Scientist: The target is an slr1659 superfamily regulator from Nannocystis sp., possibly just one domain of it: MEVRETEAVVRFSPETATVYFSGALRLANVKAYDNVAKLLHAAAAQVGEQPLVLDFKELKFLNSSGITALSLFVVGARKAGKPQLKLVGSKATAWQQKSLANFQMLWKEVPLVIE

The starting nanobody, numbered sequentially along its chain, is: QVQLQESGGGLVQAGGSLKLSCTASGLDLEDFIVGWFRQIARKKREFVASISGKDGKINYLDSVKGRFIISRDDAKNTLYLQMNSLKPEDTAVYYCAATLVFGNPEIPENYFYWGQGTQVTVSS

A model of the two together, with the target as the first chain:
Amino acid sequence: MEVRETEAVVRFSPETATVYFSGALRLANVKAYDNVAKLLHAAAAQVGEQPLVLDFKELKFLNSSGITALSLFVVGARKAGKPQLKLVGSKATAWQQKSLANFQMLWKEVPLVIE
Amino acid sequence: QVQLQESGGGLVQAGGSLKLSCTASGLDLEDFIVGWFRQIARKKREFVASISGKDGKINYLDSVKGRFIISRDDAKNTLYLQMNSLKPEDTAVYYCAATLVFGNPEIPENYFYWGQGTQVTVSS
Repeated sequence: MEVRETEAVVRFSPETATVYFSGALRLANVKAYDNVAKLLHAAAAQVGEQPLVLDFKELKFLNSSGITALSLFVVGARKAGKPQLKLVGSKATAWQQKSLANFQMLWKEVPLVIE
Repeated sequence: QVQLQESGGGLVQAGGSLKLSCTASGLDLEDFIVGWFRQIARKKREFVASISGKDGKINYLDSVKGRFIISRDDAKNTLYLQMNSLKPEDTAVYYCAATLVFGNPEIPENYFYWGQGTQVTVSS
């Protein structure tokens, strides 16, 4: 499964139970992220009891609407109690410190790996 | 579908009080930063007050601090703004707004859900 935007790709790999974010996500509003949200929900359904990994290491930029769309997914997963989540980020990208902090404000127990 | 609905606006004399309400559907306000903004014709929306979801942190515009009280009833999924000692300068359309972006709560561009607004008119 993948969503291709002009500057970004979001891809789910069932083999690694991981959603890979790459490029720059700067869509105009939260509704423009509906296809990304659909991919996330489909990935959550496929991993079953495995943790779903969100890998941001190749994502160079994520705008406020993108942070909001992903945050809605995180809140939904927390409230449903599934899937379990794991976040993977990179210290090399300034946006990730802010965005990962935002997701952890919503669900503090989510494991975070910085590479 | 997310909806925010304001109520409680109206006409009041200077020195009077009003209590605004904002009822949410499609989201739980306790997860969000929620706030009140106001708009006078032909001007930018001005931050009035906010309350942050999980930590409950409250911020006020300096000119309303001590007169306005923001509060939230999570059981009713409703945000309130108690406005006391009202002045003609408080005349505006008041909007409630919500966001999951925990940046500066005073910036209206950080808010992604908005109500339709309720008119508050304070006569001299």

Where does it sit?

Colleague: On a helical surface of the target, with CDR3 against the residues around Thr68 and Met105, and CDR1 beside Arg78 and Lys79. All structures and binding effects here are computed, and only experiments could confirm them.

Scientist: Take F102S in CDR3. The binder's Phe102 rests against target Asn102, Met105 and Leu106, with a backbone hydrogen bond to that asparagine. What happens?

Colleague: Predicted affinity decreases, and no reliable pose emerges. Serine is probably too small and polar to cover that largely hydrophobic patch.

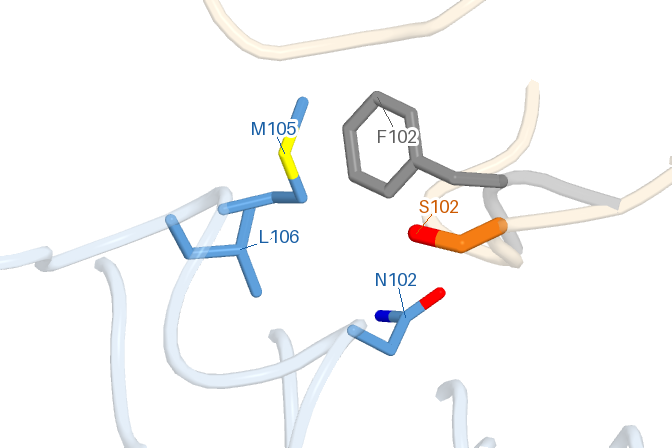
F102S laid onto the earlier pose near target Asn102, Met105 and Leu106, with the old side chain gray, the new orange and target residues blue. Only one of the repeated predictions is pictured each time, with dashes for its possible hydrogen bonds; the text counts only contacts that most of the models share.

Scientist: In CDR1, Asp31 forms salt bridges with target Arg78 and Lys79. What about D31S?

Colleague: It is predicted to destabilize the complex. The placement becomes uncertain, plausibly because serine has no charge to offer the basic pair.

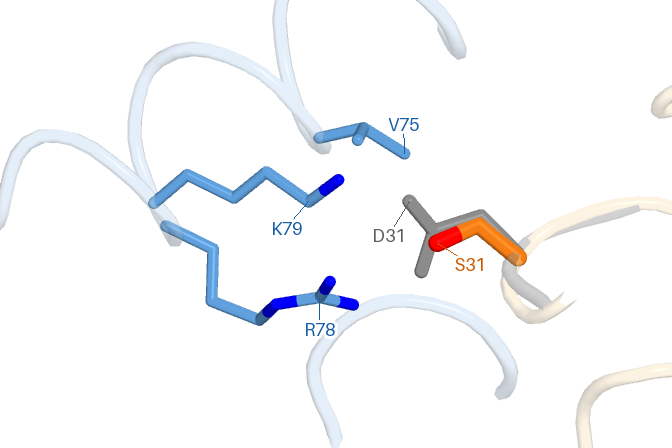
D31S laid onto the earlier pose near target Val75, Arg78 and Lys79.

Scientist: And F102Y, on the ring touching target Asn102, Met105 and Leu106?

Colleague: It is about level by the score, so Phe102 stays. Tyrosine makes the same contacts, suggesting that the ring matters and the hydroxyl adds little.

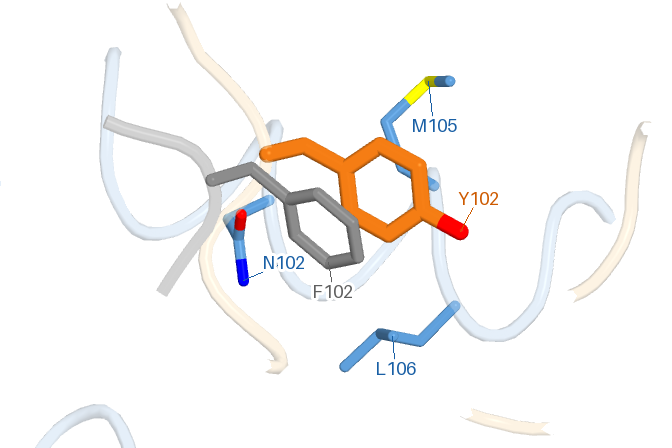
F102Y with target Asn102, Met105 and Leu106.

Scientist: How does D31Q fare, replacing the partner of target Arg78 and Lys79?

Colleague: Predicted affinity decreases, with no dependable pose. Glutamine can form hydrogen bonds but is neutral, which again points to the missing charge.

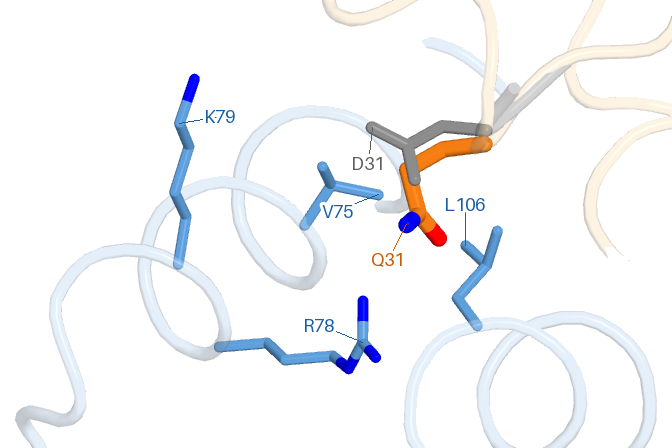
D31Q with target Val75, Arg78, Lys79 and Leu106.

Scientist: Val101 in CDR3 only grazes target Ser64, Ile67, Thr68 and Asn102. What does V101R do?

Colleague: It is inferior by the score, and its position on the target is unresolved. Even a lightly touching site may lack room for a long, charged side chain.

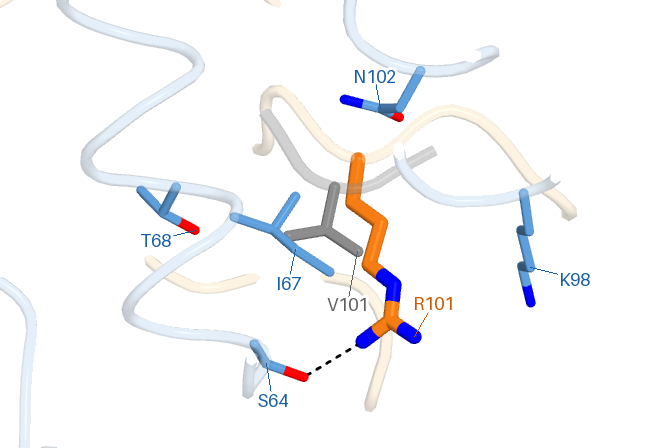
V101R with target Ser64, Ile67, Thr68, Lys98 and Asn102.

Scientist: Phe112, also in CDR3, lies against target Val30, Ser64, Ser65 and Thr68. What about F112W?

Colleague: That replacement is predicted to destabilize the complex. No convincing arrangement appears, perhaps because the double ring is too bulky.

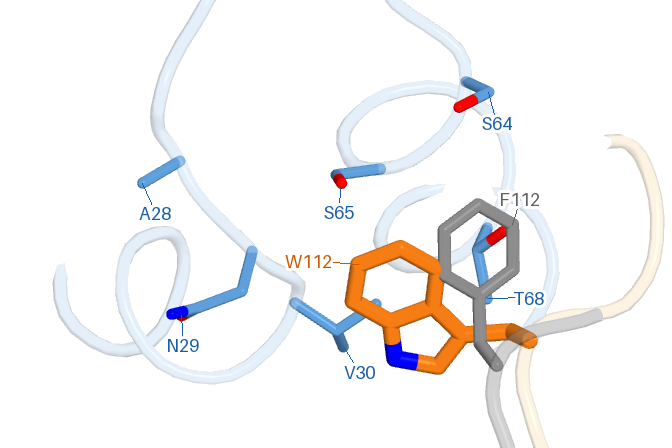
F112W with target Val30, Ser64, Ser65 and Thr68.

Scientist: And F112P, against those same four residues?

Colleague: Predicted affinity increases, making this the current lead. Proline keeps only the contacts with target Val30 and Thr68. A compact nonpolar residue may fit more easily, though the contacts alone don't explain the gain.

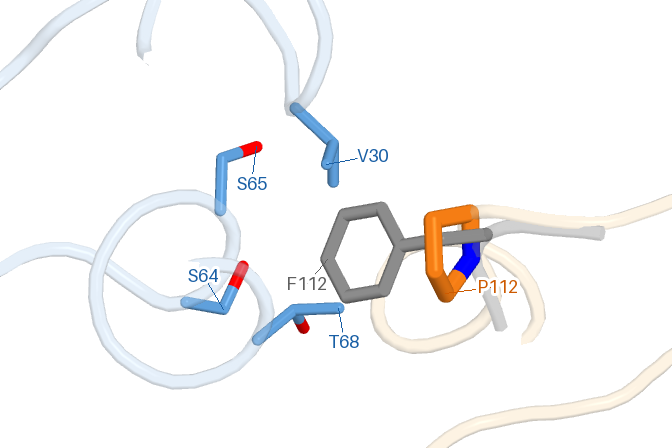
F112P with target Val30, Ser64, Ser65 and Thr68.

Scientist: With Pro112 in place, what does F102R do to the ring on target Asn102, Met105 and Leu106?

Colleague: Predicted affinity decreases sharply, and the pose is uncertain. Methionine and leucine probably suit an aromatic ring much better than a charge that is costly to bury.

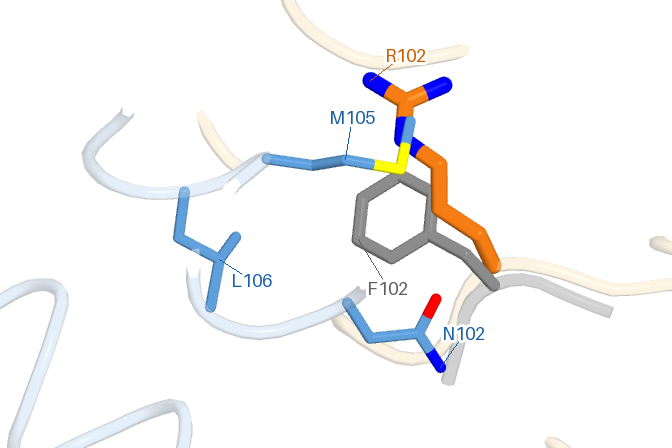
F102R with target Asn102, Met105 and Leu106.

Scientist: Pro112 touches target Val30 and Thr68. How about P112R?

Colleague: It is far inferior by the score, with no trustworthy placement. Arginine is long and charged, while this spot seems to prefer modest, nonpolar side chains.

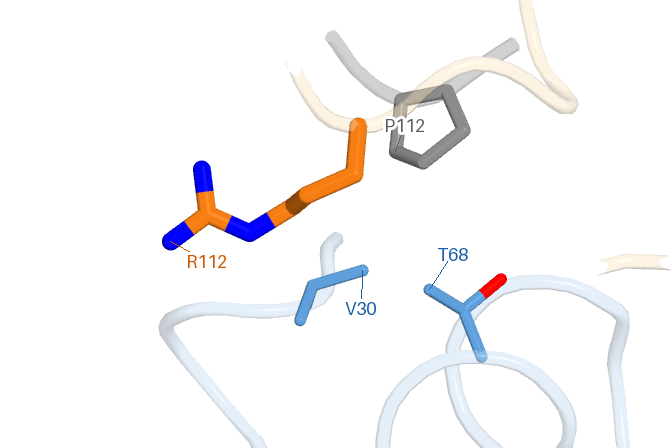
P112R with target Val30 and Thr68.

Scientist: Gly103 in CDR3 has no consistent contact with the target. What follows from G103R?

Colleague: It is predicted to stabilize the complex and joins Pro112 in the current lead. Arginine hydrogen-bonds to target Ser64, including its backbone, and Thr68, probably anchoring the loop.

The pose also shifts. The binder's Phe102 gains target Ile67 and Ser71, while its Leu100 trades Leu72 for Thr68 and loses a backbone hydrogen bond to Asn102. Its Lys54 no longer sits near the like charge of target Arg78. These changes may contribute too.

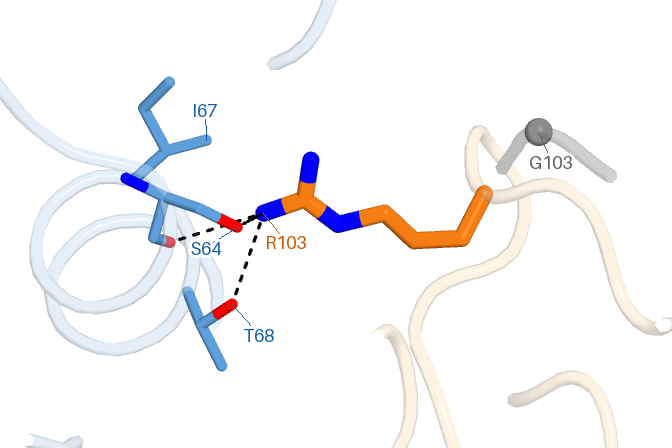
G103R with target Ser64, Ile67 and Thr68, the old binder laid onto the new pose.

Scientist: What if R103K replaces that partner of target Ser64 and Thr68?

Colleague: Predicted affinity decreases. Lysine keeps only the hydrogen bond to Thr68. Positive charge alone seems insufficient, since arginine's broad guanidinium group can engage both residues.

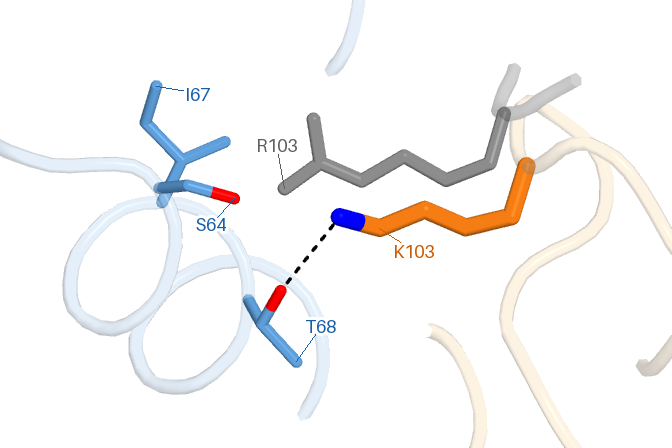
R103K with target Ser64, Ile67 and Thr68.

Scientist: Leu100 in CDR3 now sits against target Thr68 and Ser71. What about L100R?

Colleague: It is predicted to destabilize the complex severely, and no clear pose is found. A long, charged group probably cannot lie against the helix as leucine does.

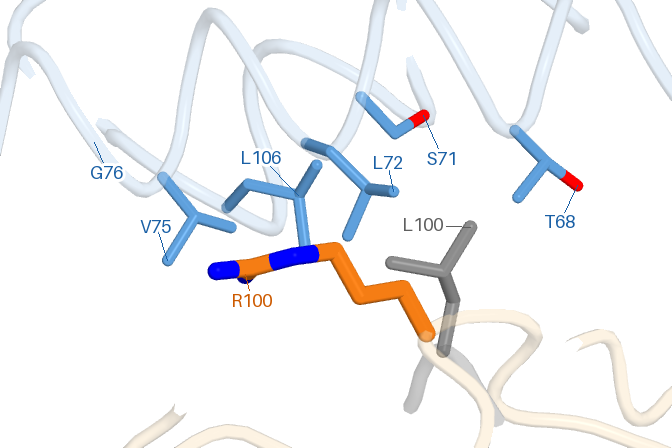
L100R laid onto the earlier pose near target Thr68, Ser71, Leu72 and Val75.

Scientist: By this step, Pro112 touches only target Thr68. How does P112I compare?

Colleague: It is far superior by the score and becomes the current lead, keeping Arg103. Isoleucine holds Thr68 and also reaches target Leu72. It likely adds hydrophobic contact without the bulk of an aromatic ring.

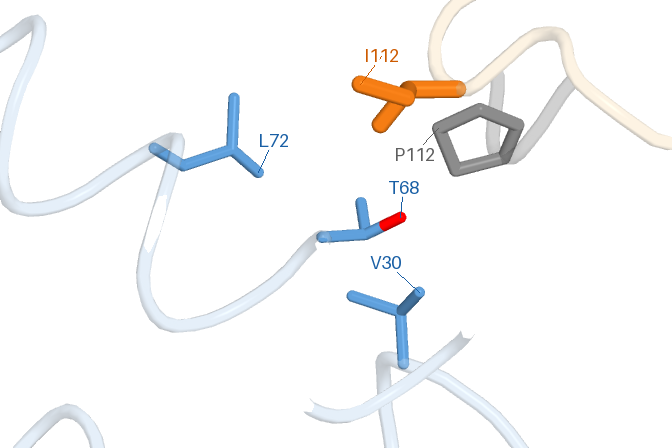
P112I with target Val30, Thr68 and Leu72.

Scientist: In that design, Phe32 of CDR1 leans on target Leu72 and Val75. What does F32V do?

Colleague: Predicted affinity decreases steeply. Valine makes no lasting contact, presumably being too short, and the pose shifts. The binder's Leu100 regains target Leu72, and its Leu100 and Phe102 form backbone hydrogen bonds to target Asn102. However, its Asp28 and Asp31 stop packing against target Lys79, and its Glu30 loses a salt bridge there.

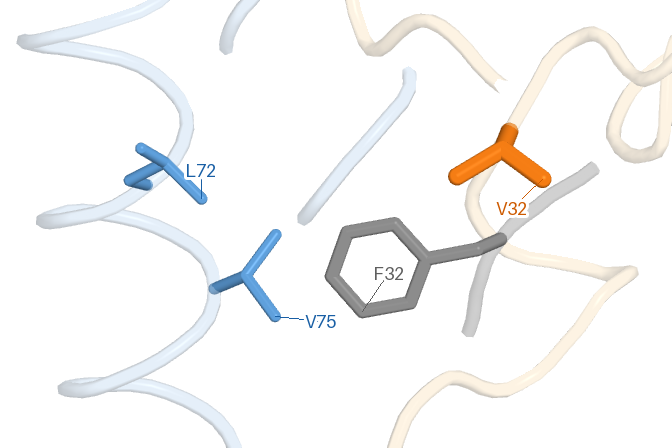
F32V with target Leu72 and Val75.

Scientist: Asp31 still pairs with target Arg78 and Lys79, and now also presses against that lysine. And D31W?

Colleague: The result is far inferior by the score. Tryptophan lies against target Val75 and Arg78, but both salt bridges go, as does the one from the binder's Glu30 to Lys79. Added surface apparently cannot replace the charge.

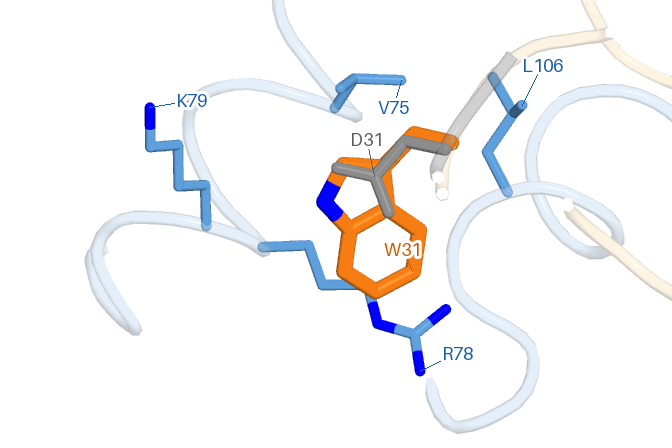
D31W with target Val75, Arg78, Lys79 and Leu106.

Scientist: Lys54 in CDR2 contacts target Met105. What comes of K54E?

Colleague: Predicted affinity is essentially unchanged, so lysine stays. Glutamate only brushes Met105, suggesting that neither this contact nor the sign of the charge matters much in this pose.

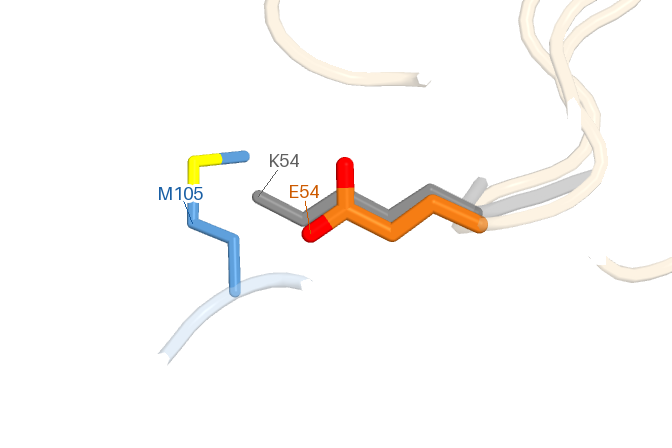
K54E with target Met105.

Scientist: Asp28 in CDR1 both packs against target Lys79 and forms a salt bridge with it. What about D28L?

Colleague: It is predicted to destabilize the complex. Leucine keeps the packing but not the salt bridge. The binder's Glu30 also loses its bridge to Lys79, and Asp31 its packing there, so these acids seem to work together.

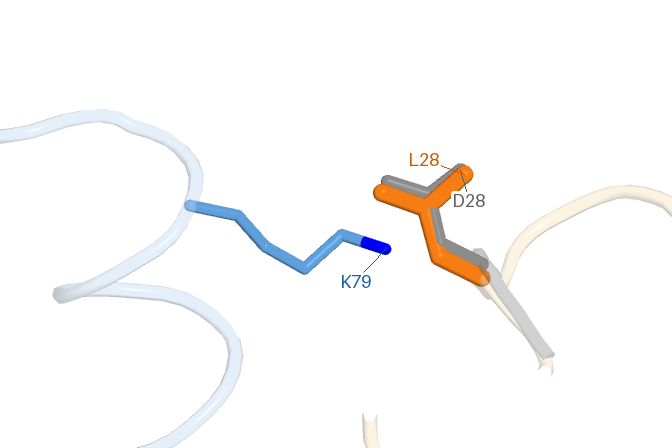
D28L with target Lys79.

Scientist: How does R103D fare, given Arg103's hydrogen bonds to target Ser64 and Thr68?

Colleague: There is a large decrease in predicted affinity. Aspartate instead packs and forms a salt bridge with target Lys98, and the pose shifts. The binder's Leu100 regains target Leu72 and Asn102, but its Lys54 returns near target Arg78, and CDR1 loses part of its hold on Lys79. The new bridge apparently cannot repay those losses and the missing arginine hydrogen bonds.

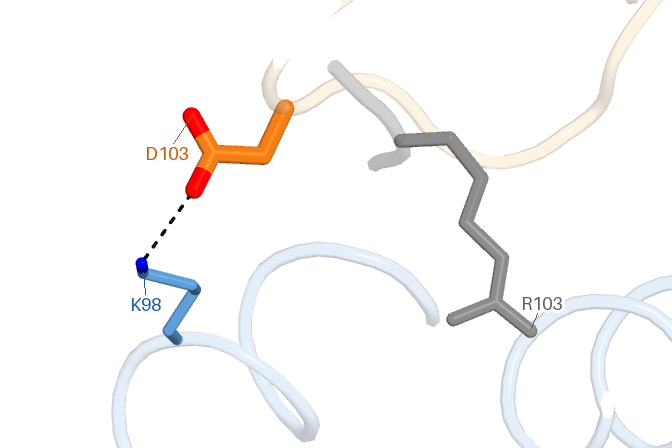
R103D with target Lys98, the old binder laid onto the new pose.

Scientist: And F32H, replacing the ring on target Leu72 and Val75?

Colleague: It is inferior by the score. Histidine keeps no stable target contact. Together with valine, this suggests the position needs both reach and hydrophobicity.

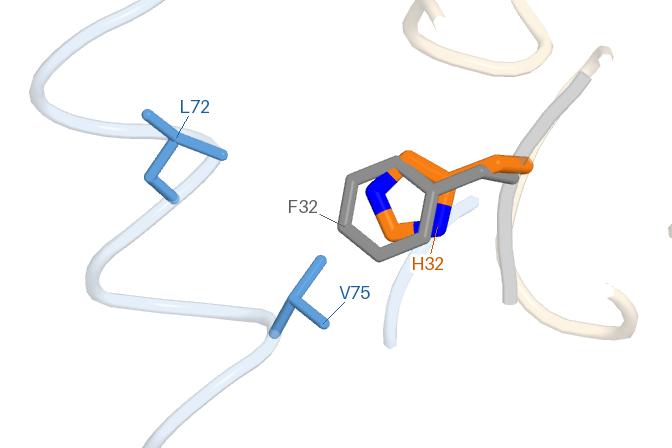
F32H with target Leu72 and Val75.

Scientist: Which design comes out best overall?

Colleague: The one carrying G103R and F112I, the latter reached by way of proline. It is far superior to the start by the score, and its interface is predicted with confidence: QVQLQESGGGLVQAGGSLKLSCTASGLDLEDFIVGWFRQIARKKREFVASISGKDGKINYLDSVKGRFIISRDDAKNTLYLQMNSLKPEDTAVYYCAATLVFRNPEIPENYIYWGQGTQVTVSS

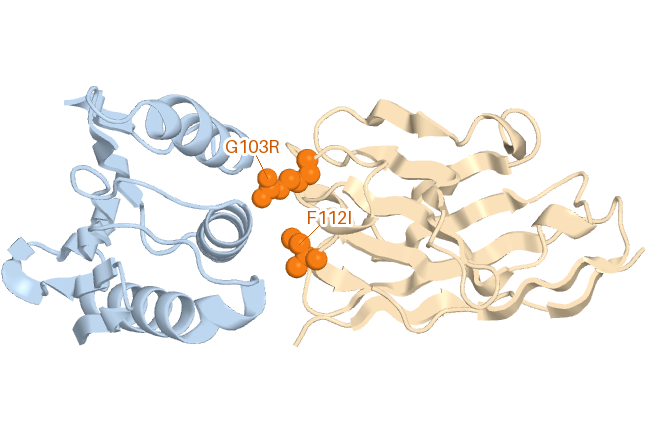
The final complex, with the target pale blue, the binder pale orange and the side chains that differ from the start as orange spheres.

Scientist: So what does this target want from a binder?

Colleague: The predictions favor hydrophobic packing along its helices, flanked by specific polar contacts. In CDR3, that means leucine at 100, phenylalanine or tyrosine at 102 over target Met105 and Leu106, and isoleucine at 112 against target Thr68 and Leu72. Tyr113 also touches Leu72, though no step tests it. Arginine at 103 supplies hydrogen bonds to target Ser64 and Thr68.

In CDR1, they favor phenylalanine at 32 on target Leu72 and Val75, and aspartates at 28 and 31, alongside Glu30, facing the basic patch of target Arg78 and Lys79. Binder position 54 accepts either charge tried.

They disfavor neutralizing those aspartates, shrinking the rings at 32 or 102, putting tryptophan at 112, or swapping Arg103 for lysine or aspartate. Arginine itself is disfavored at binder positions 100, 101, 102 and 112, and is predicted to help only at 103, where it finds hydrogen-bonding partners.